The target was a transcriptional repressor from Pseudomonadota, with this sequence: MNADQLIRHAHGRVTPARTRVLTTLLDAERALTHLEVAERLAPAVALDRVTLYRTLDWLVEQALAHRVAGEDRTWRFNASPGGAPAHHAHFNCTRCGQIFCIEALTPALALQLPPDFHAQQIELSIKGLCAGCNPA

The starting binder was a nanobody, numbered sequentially along its chain: ELQLVESGGGLVQAGGSLTVSCAASGFTFSYAMMHWSRQAPGKERELVATIHDNGNTYYADTVKGRFTISRDNAKNTLYLQMNSLKPEDTAMYYCARLKVRFSPKWYWGQGTQVTVSG

In silico complex, binder last:
Amino acid sequence: MNADQLIRHAHGRVTPARTRVLTTLLDAERALTHLEVAERLAPAVALDRVTLYRTLDWLVEQALAHRVAGEDRTWRFNASPGGAPAHHAHFNCTRCGQIFCIEALTPALALQLPPDFHAQQIELSIKGLCAGCNPA
Amino acid sequence: ELQLVESGGGLVQAGGSLTVSCAASGFTFSYAMMHWSRQAPGKERELVATIHDNGNTYYADTVKGRFTISRDNAKNTLYLQMNSLKPEDTAMYYCARLKVRFSPKWYWGQGTQVTVSG
Repeated sequence: MNADQLIRHAHGRVTPARTRVLTTLLDAERALTHLEVAERLAPAVALDRVTLYRTLDWLVEQALAHRVAGEDRTWRFNASPGGAPAHHAHFNCTRCGQIFCIEALTPALALQLPPDFHAQQIELSIKGLCAGCNPA
Repeated sequence: ELQLVESGGGLVQAGGSLTVSCAASGFTFSYAMMHWSRQAPGKERELVATIHDNGNTYYADTVKGRFTISRDNAKNTLYLQMNSLKPEDTAMYYCARLKVRFSPKWYWGQGTQVTVSG
């Protein structure tokens, strides 16, 4: 589904701000800060700071995106086009500080919990070197 | 539909210089982390250089100081400037992209041959 279809599926009004911001996050290979989203929208679409923050907050509220904090305590955003899966992983590169959402790892988790314990969410955080920072 | 097409390879004398390029299409080039790899006859493919979407670069030790990776996001083109070439740099050079989200996959071009004589 494209951004417009995802917004409609969430029963949201399709606006240029929502479409452009969600498309930017869907196309990203990593989690983006507010500033990075703004940079990728310019010069084609200039959103003022308030509109950008409101749009990102709305996307997170609708579970079309989610937040992750980097080690620099700055929020970053990833698209969540199928809704937030119950389980997913974030890869934190220790050299460049970029955060990558890794969907393929989440379905492979098999956990044995104590009797009558019911998982609602599993979060996996991985630290290492990304493909762009991998030493040879 | 994703395509990576290398060009600019050829024969060059040791100590010489050469630039290879890669035309990219079918994805948002400016958002991608892009790579050059090479494979010499009888050897495994090795990473040569990487350029992040923000312009930060990484080089293999064997080429550091001699090779420069760069990108032109307006032209969807990746470059590798190779200086002080050595016979051991002889290889097929491949443009590559790692797609990280949703269906992680390496995408490779068909390569361009660089041959260093002398």

All structures and binding outcomes here were predicted by computation, and none was measured in an experiment.

We begin with the binder mutations Tyr58→Phe/Val100→Tyr. In the parent, meaning the best design so far, Tyr58 in CDR2 lay against the target's Pro135. Val100 in CDR3 rested on the target's Phe100, and its backbone hydrogen-bonded to the target's Glu29. The prediction classed this variant as affinity-reducing, so the parent stayed. No reliable bound arrangement emerged. Tyrosine may have been too bulky for the valine's place, but either mutation could have been responsible.

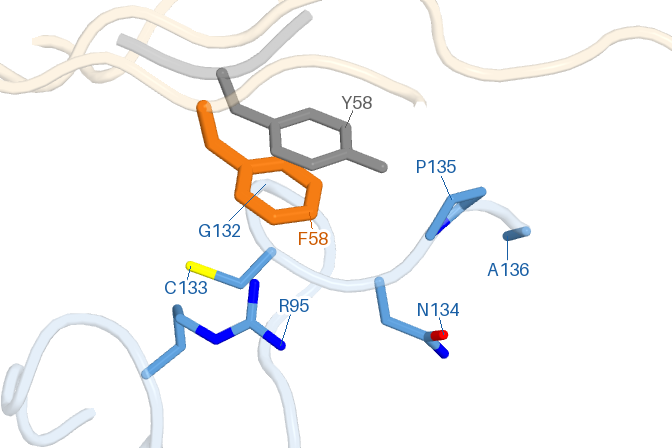
Tyr58→Phe near target Arg95 and Pro135, with the old side chain in gray, the new one in orange and target residues in blue. In every panel, a dashed line is a polar contact in that particular model; the text goes by what most predictions agree on, which may be fewer bonds.

Next came Tyr31→Ile/Phe102→Val. Tyr31 in CDR1 leaned on the target's Asp27 and Arg40, while Phe102 in CDR3 contacted the target's Pro81 and Glu103, with a backbone hydrogen bond to that glutamate. With these mutations, the complex was predicted to be far less stable. The binder could not be placed with confidence. Trading both rings for smaller, branched side chains may have removed useful contact surface.

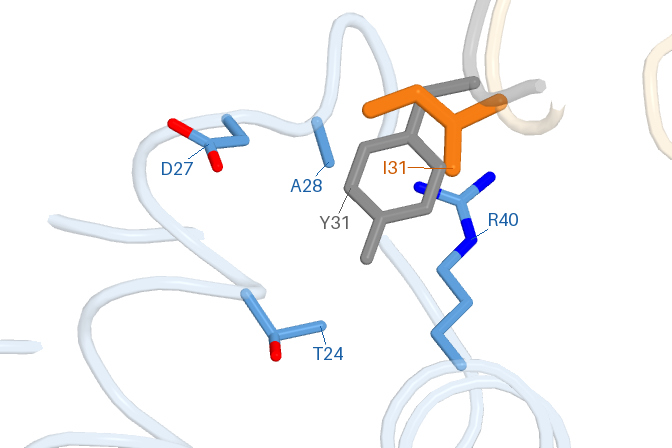
Tyr31→Ile beside the target's Asp27 and Arg40.

Tyr31→Asn replaced that same CDR1 ring, against the target's Asp27 and Arg40, with a short amide. With asparagine swapped in, the nanobody ended up a stronger predicted binder and became the parent. Asn31 hydrogen-bonded to the backbone and side chain of the target's Asp27 and to its Arg40, and the binder's Thr28 gained a hydrogen bond to the same aspartate. An amide both donates and accepts hydrogen bonds, which probably suited these oppositely charged neighbours better than a ring did.

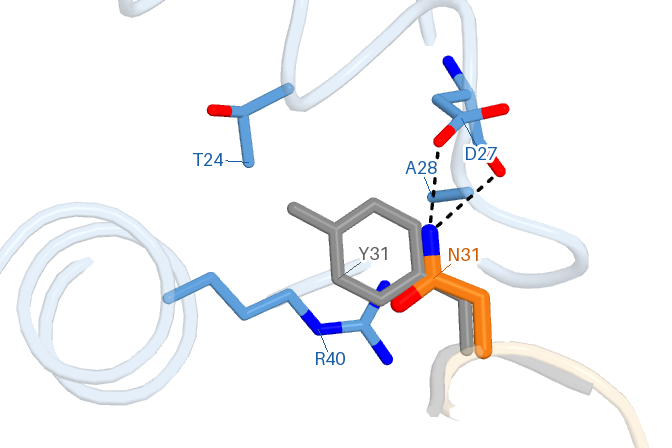
Tyr31→Asn with the target's Thr24, Asp27, Ala28 and Arg40.

Arg101→Lys took us to CDR3, where the arginine touched the target's Glu29, formed a salt bridge with its Glu103 and hydrogen-bonded to the backbone of its Ala79. Lysine here was predicted to be on par with the parent and was not kept. It lay against the target's Ala28 and Glu29, hydrogen-bonding to the target's Asn78 and to the backbone at Leu25 and Ala28. These new partners may have offset the loss of the salt bridge and of the backbone bond from binder Phe102 to target Glu103.

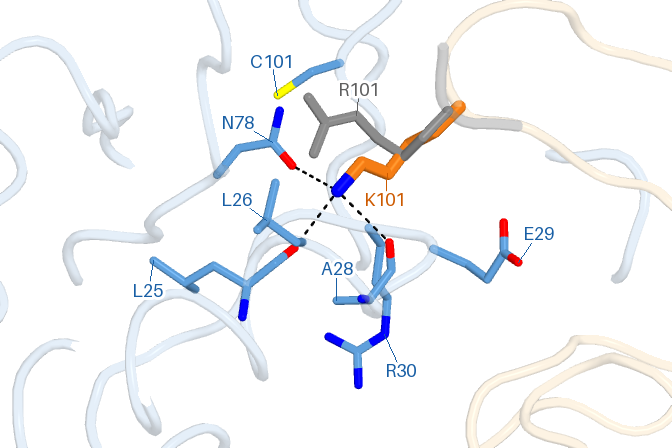
Arg101→Lys among the target's Leu25, Ala28, Glu29 and Asn78.

Thr50→Asp changed a CDR2 residue that sat against the target's Gly132. This variant showed much poorer predicted binding. Aspartate still reached the glycine, although the binder's Met33 no longer did. So small a change in contacts hardly explained the drop. One possibility is the cost of pulling a carboxylate out of water with no positive partner to receive it.

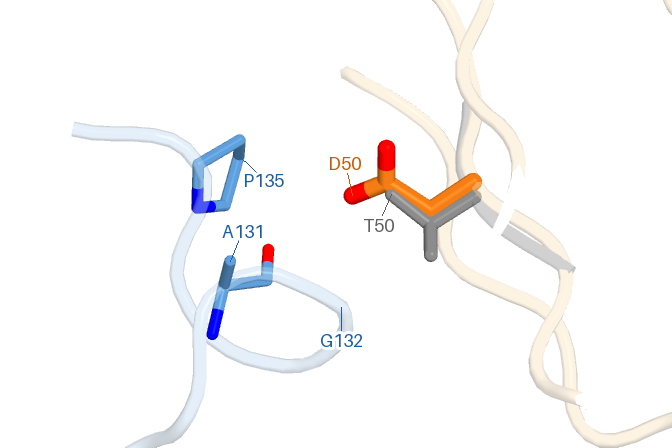
Thr50→Asp near the target's Ala131, Gly132 and Pro135.

Val100→Thr put a hydroxyl in place of a methyl on the residue that touched the target's Phe100 and bonded through its backbone to the target's Glu29. The computed classification was affinity-neutral, and valine stayed. Threonine kept both contacts and added hydrogen bonds to that glutamate's backbone and side chain, while binder Phe102 lost its backbone bond to target Glu103. Gains and losses seem to have balanced in this parent.

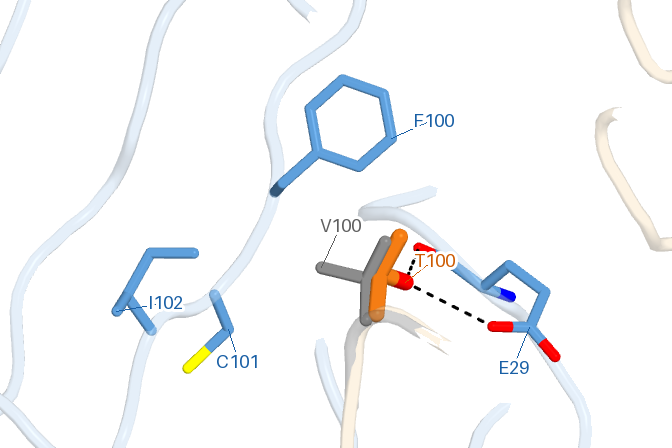
Val100→Thr beside the target's Glu29 and Phe100.

Val100→Lys gave the same position, next to the target's Phe100 and Glu29, a long, positively charged side chain. Once the binder acquired it, the modelled complex was far less stable. There was no trustworthy structure to inspect, but a flexible, charged chain was probably a poor substitute for a compact one against an aromatic ring, even with a glutamate nearby.

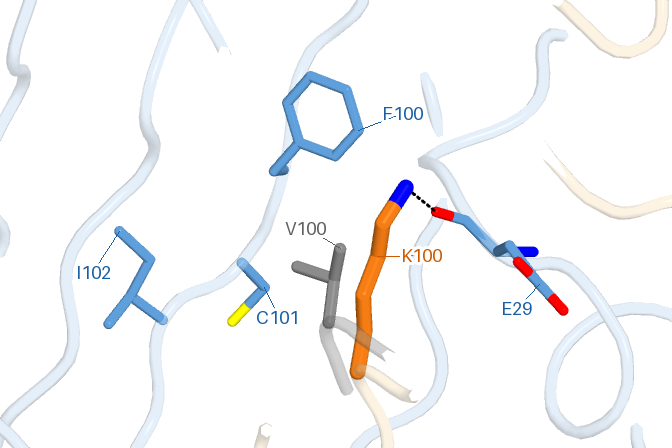
Val100→Lys with the target's Glu29, Phe100, Cys101 and Ile102.

Arg101→Ala shortened to a methyl the side chain that had reached the target's Glu29, Ala79 and Glu103. The swap left a weaker predicted binder. Alanine made no lasting contact, and the binder's Val100 and Phe102 lost their backbone bonds to the target's Glu29 and Glu103, respectively. Taken with the lysine result, this suggested that a long, positive side chain helped hold the loop against this acidic surface.

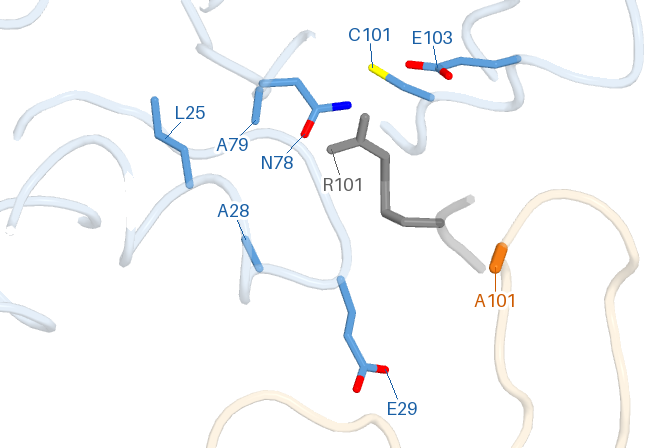
Arg101→Ala near the target's Glu29, Ala79 and Glu103.

Asp53→Leu altered the CDR2 residue that formed salt bridges with the target's Arg30 and Arg40 and a hydrogen bond with its Gln98. By prediction, this was likely a far poorer binder than the parent, and its position on the target was uncertain. Leucine branches much as aspartate does but has no charge, so it presumably left the arginines without their partner.

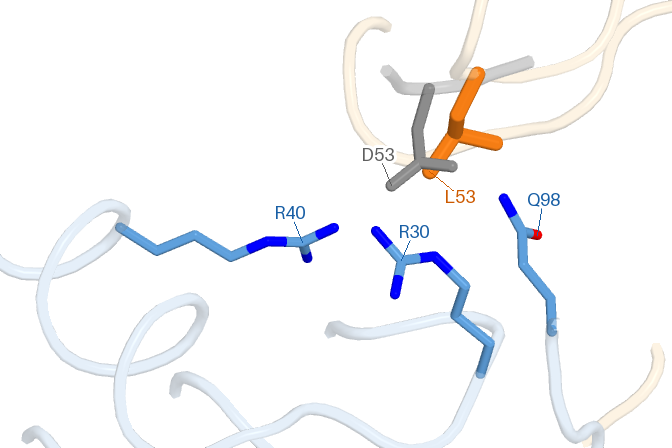
Asp53→Leu with the target's Arg30, Arg40 and Gln98.

In Ala32→Lys/His52→Asn, the CDR1 alanine had only grazed the target's Glu29, and the CDR2 histidine had rested on the target's Cys96 and Gly132. The variant showed much poorer computed binding and gave no dependable picture of the complex. Lysine may have crowded the interface, or asparagine may have failed to fill the histidine's space; the pair could not tell us which.

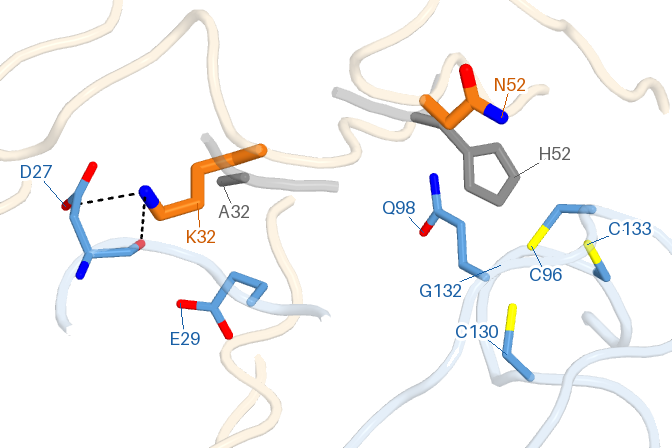
Ala32→Lys/His52→Asn with the target's Glu29, Cys96 and Gly132.

Asp53→Tyr/Val100→Pro changed both the aspartate facing the target's Arg30, Arg40 and Gln98 and the valine facing its Glu29 and Phe100. The prediction classed the pair as strongly affinity-reducing, with no settled binding geometry. Losing the negative charge was a plausible cause, as with leucine, although proline also restricts the backbone and removes its amide hydrogen.

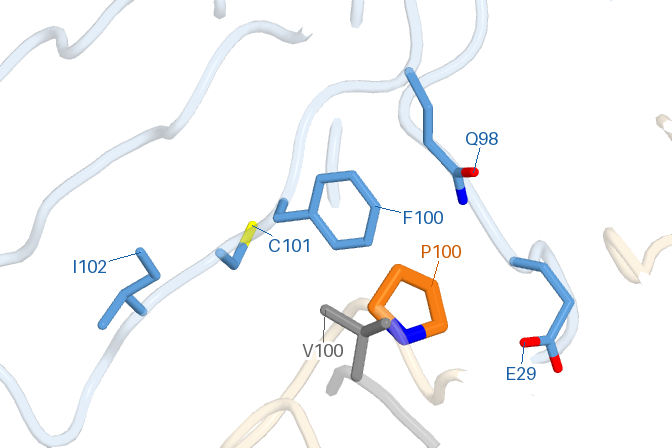
Val100→Pro near the target's Glu29, Gln98 and Phe100.

Then came Asn54→Thr/Arg97→Lys. Asn54 in CDR2 just brushed the target's Gln98, and Arg97 in CDR3 made a salt bridge with the target's Glu29. With both mutations, the complex was predicted to be more stable, and they joined Asn31 in the parent. Lys97 kept the salt bridge, while Thr54 lightly touched the target's Arg30 and Gln98. Binder Asn31 settled against target Arg40, and binder Met33 against target Cys130, but target Glu29 lost its backbone bond from binder Val100 and its contact with binder Arg101. The loops may have shifted into a better fit, though the contacts gave no clear explanation and neither mutation could be credited alone.

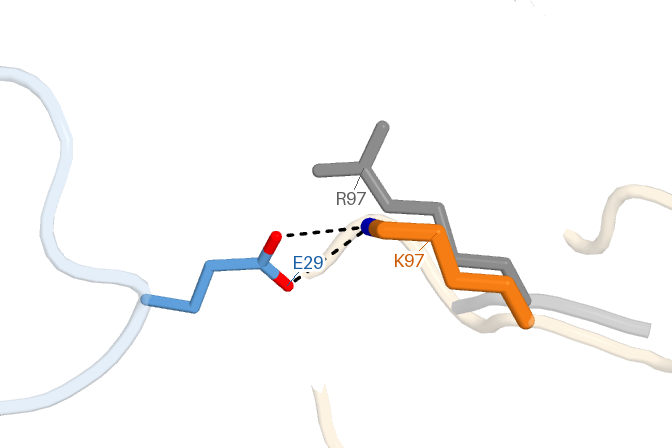
Arg97→Lys beside the target's Glu29.

Tyr58→Asn replaced a CDR2 ring that by now lay against the target's Arg95 and Pro135. With this swap the nanobody ended up a stronger binder in the prediction, and the mutation was carried forward. Asn58 kept the proline contact and hydrogen-bonded to the arginine, while binder Arg101 gained contact with target Asn78. As at binder position 31, a small amide apparently served a target arginine better than tyrosine had.

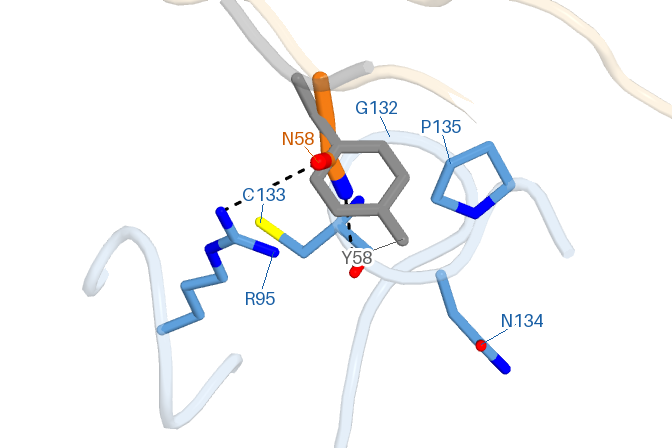
Tyr58→Asn near the target's Arg95 and Pro135.

Val100→Thr was tried again in this parent, where the valine touched only the target's Phe100. This time it was predicted to give a poorer binder, and valine remained. Threonine made only glancing contact with the target's Glu29, Phe100 and Cys101, and binder Arg101 lost touch with target Asn78. The hydrogen bonds seen earlier did not form, so perhaps nothing repaid the loss of a nonpolar contact. A mutation's effect could evidently depend on the rest of the binder.

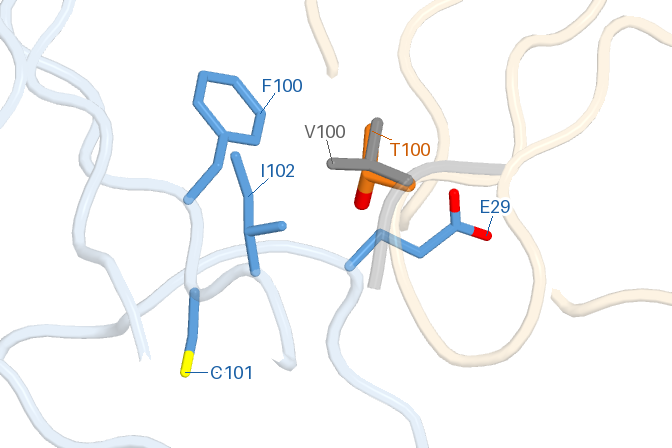
Val100→Thr with the target's Glu29, Phe100 and Cys101.

Asn58→Tyr/Trp106→Gln changed the asparagine that engaged the target's Arg95 and Pro135, along with a CDR3 tryptophan lying on the target's Ala131. This variant showed far poorer modelled binding. Tyr58 leaned on the target's Arg95 and Cys133, and Gln106 found no stable partner. Binder His52, Asp53 and Arg101 also lost their respective contacts with target Gly132, Gln98 and Asn78. Undoing the earlier gain probably explained part of the drop, and removing the large tryptophan ring may have added to it.

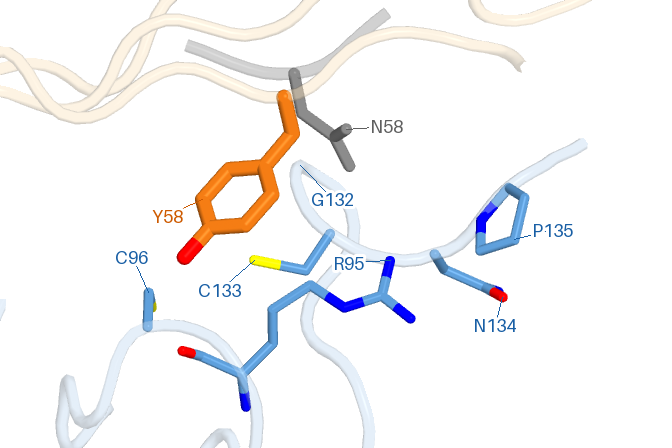
Asn58→Tyr near the target's Arg95, Cys133 and Pro135.

Tyr59→Arg concerned a CDR2 residue that scarcely reached the target's Pro135. Its predicted binding was about level with the parent's, and it was not adopted. Arginine made no persistent contact, although binder Thr50 gained a hydrogen bond to the backbone of target Gly132. The position probably lay too near the rim for this change to matter much.

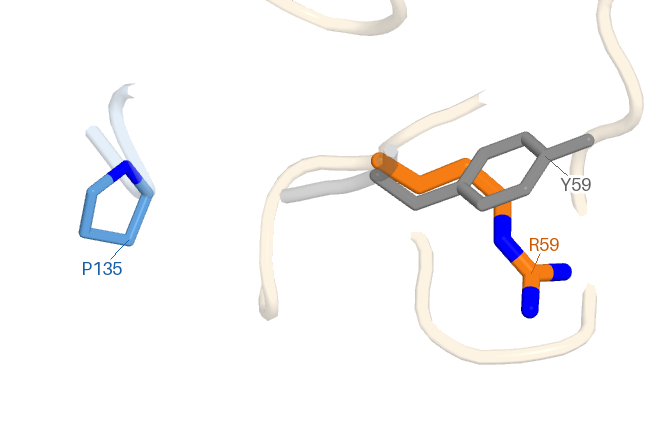
Tyr59→Arg beside the target's Pro135.

The best design overall therefore carried Tyr31→Asn/Asn54→Thr/Tyr58→Asn/Arg97→Lys. It was predicted to bind far better than the starting nanobody, with moderate confidence in the modelled interface. Its sequence was: ELQLVESGGGLVQAGGSLTVSCAASGFTFSNAMMHWSRQAPGKERELVATIHDTGNTNYADTVKGRFTISRDNAKNTLYLQMNSLKPEDTAMYYCAKLKVRFSPKWYWGQGTQVTVSG

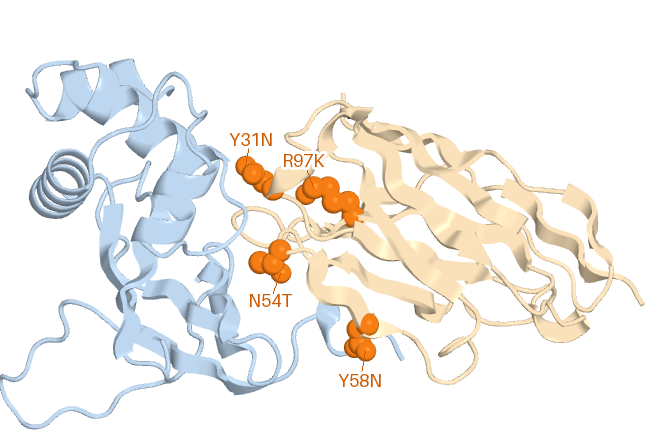
The whole final complex, with the target in pale blue, the binder in pale orange and the side chains that differ from the start as orange spheres.

So what did this target want from a binder? The predictions favored short, polar side chains facing its charged residues: asparagine at binder position 31 for target Asp27 and Arg40, and at position 58 for target Arg95. They also favored matched charges, with binder Asp53 against target Arg30 and Arg40, a positive residue at binder position 97 against target Glu29, and arginine or lysine at binder position 101. Lys97 and Thr54 in the binder were supported only as a pair.

For the less polar contacts, the predictions favored a compact valine at binder position 100 against target Phe100, and an uncharged threonine at binder position 50 against target Gly132. The binder's His52, Phe102 and Trp106 rings also looked worth keeping, although each was changed only alongside another mutation. The binder changes to avoid, by these predictions, were removing the charge at 53, truncating 101, placing an acid at 50 and putting a long, charged side chain at 100, where even threonine was tolerated only when it found hydrogen-bond partners.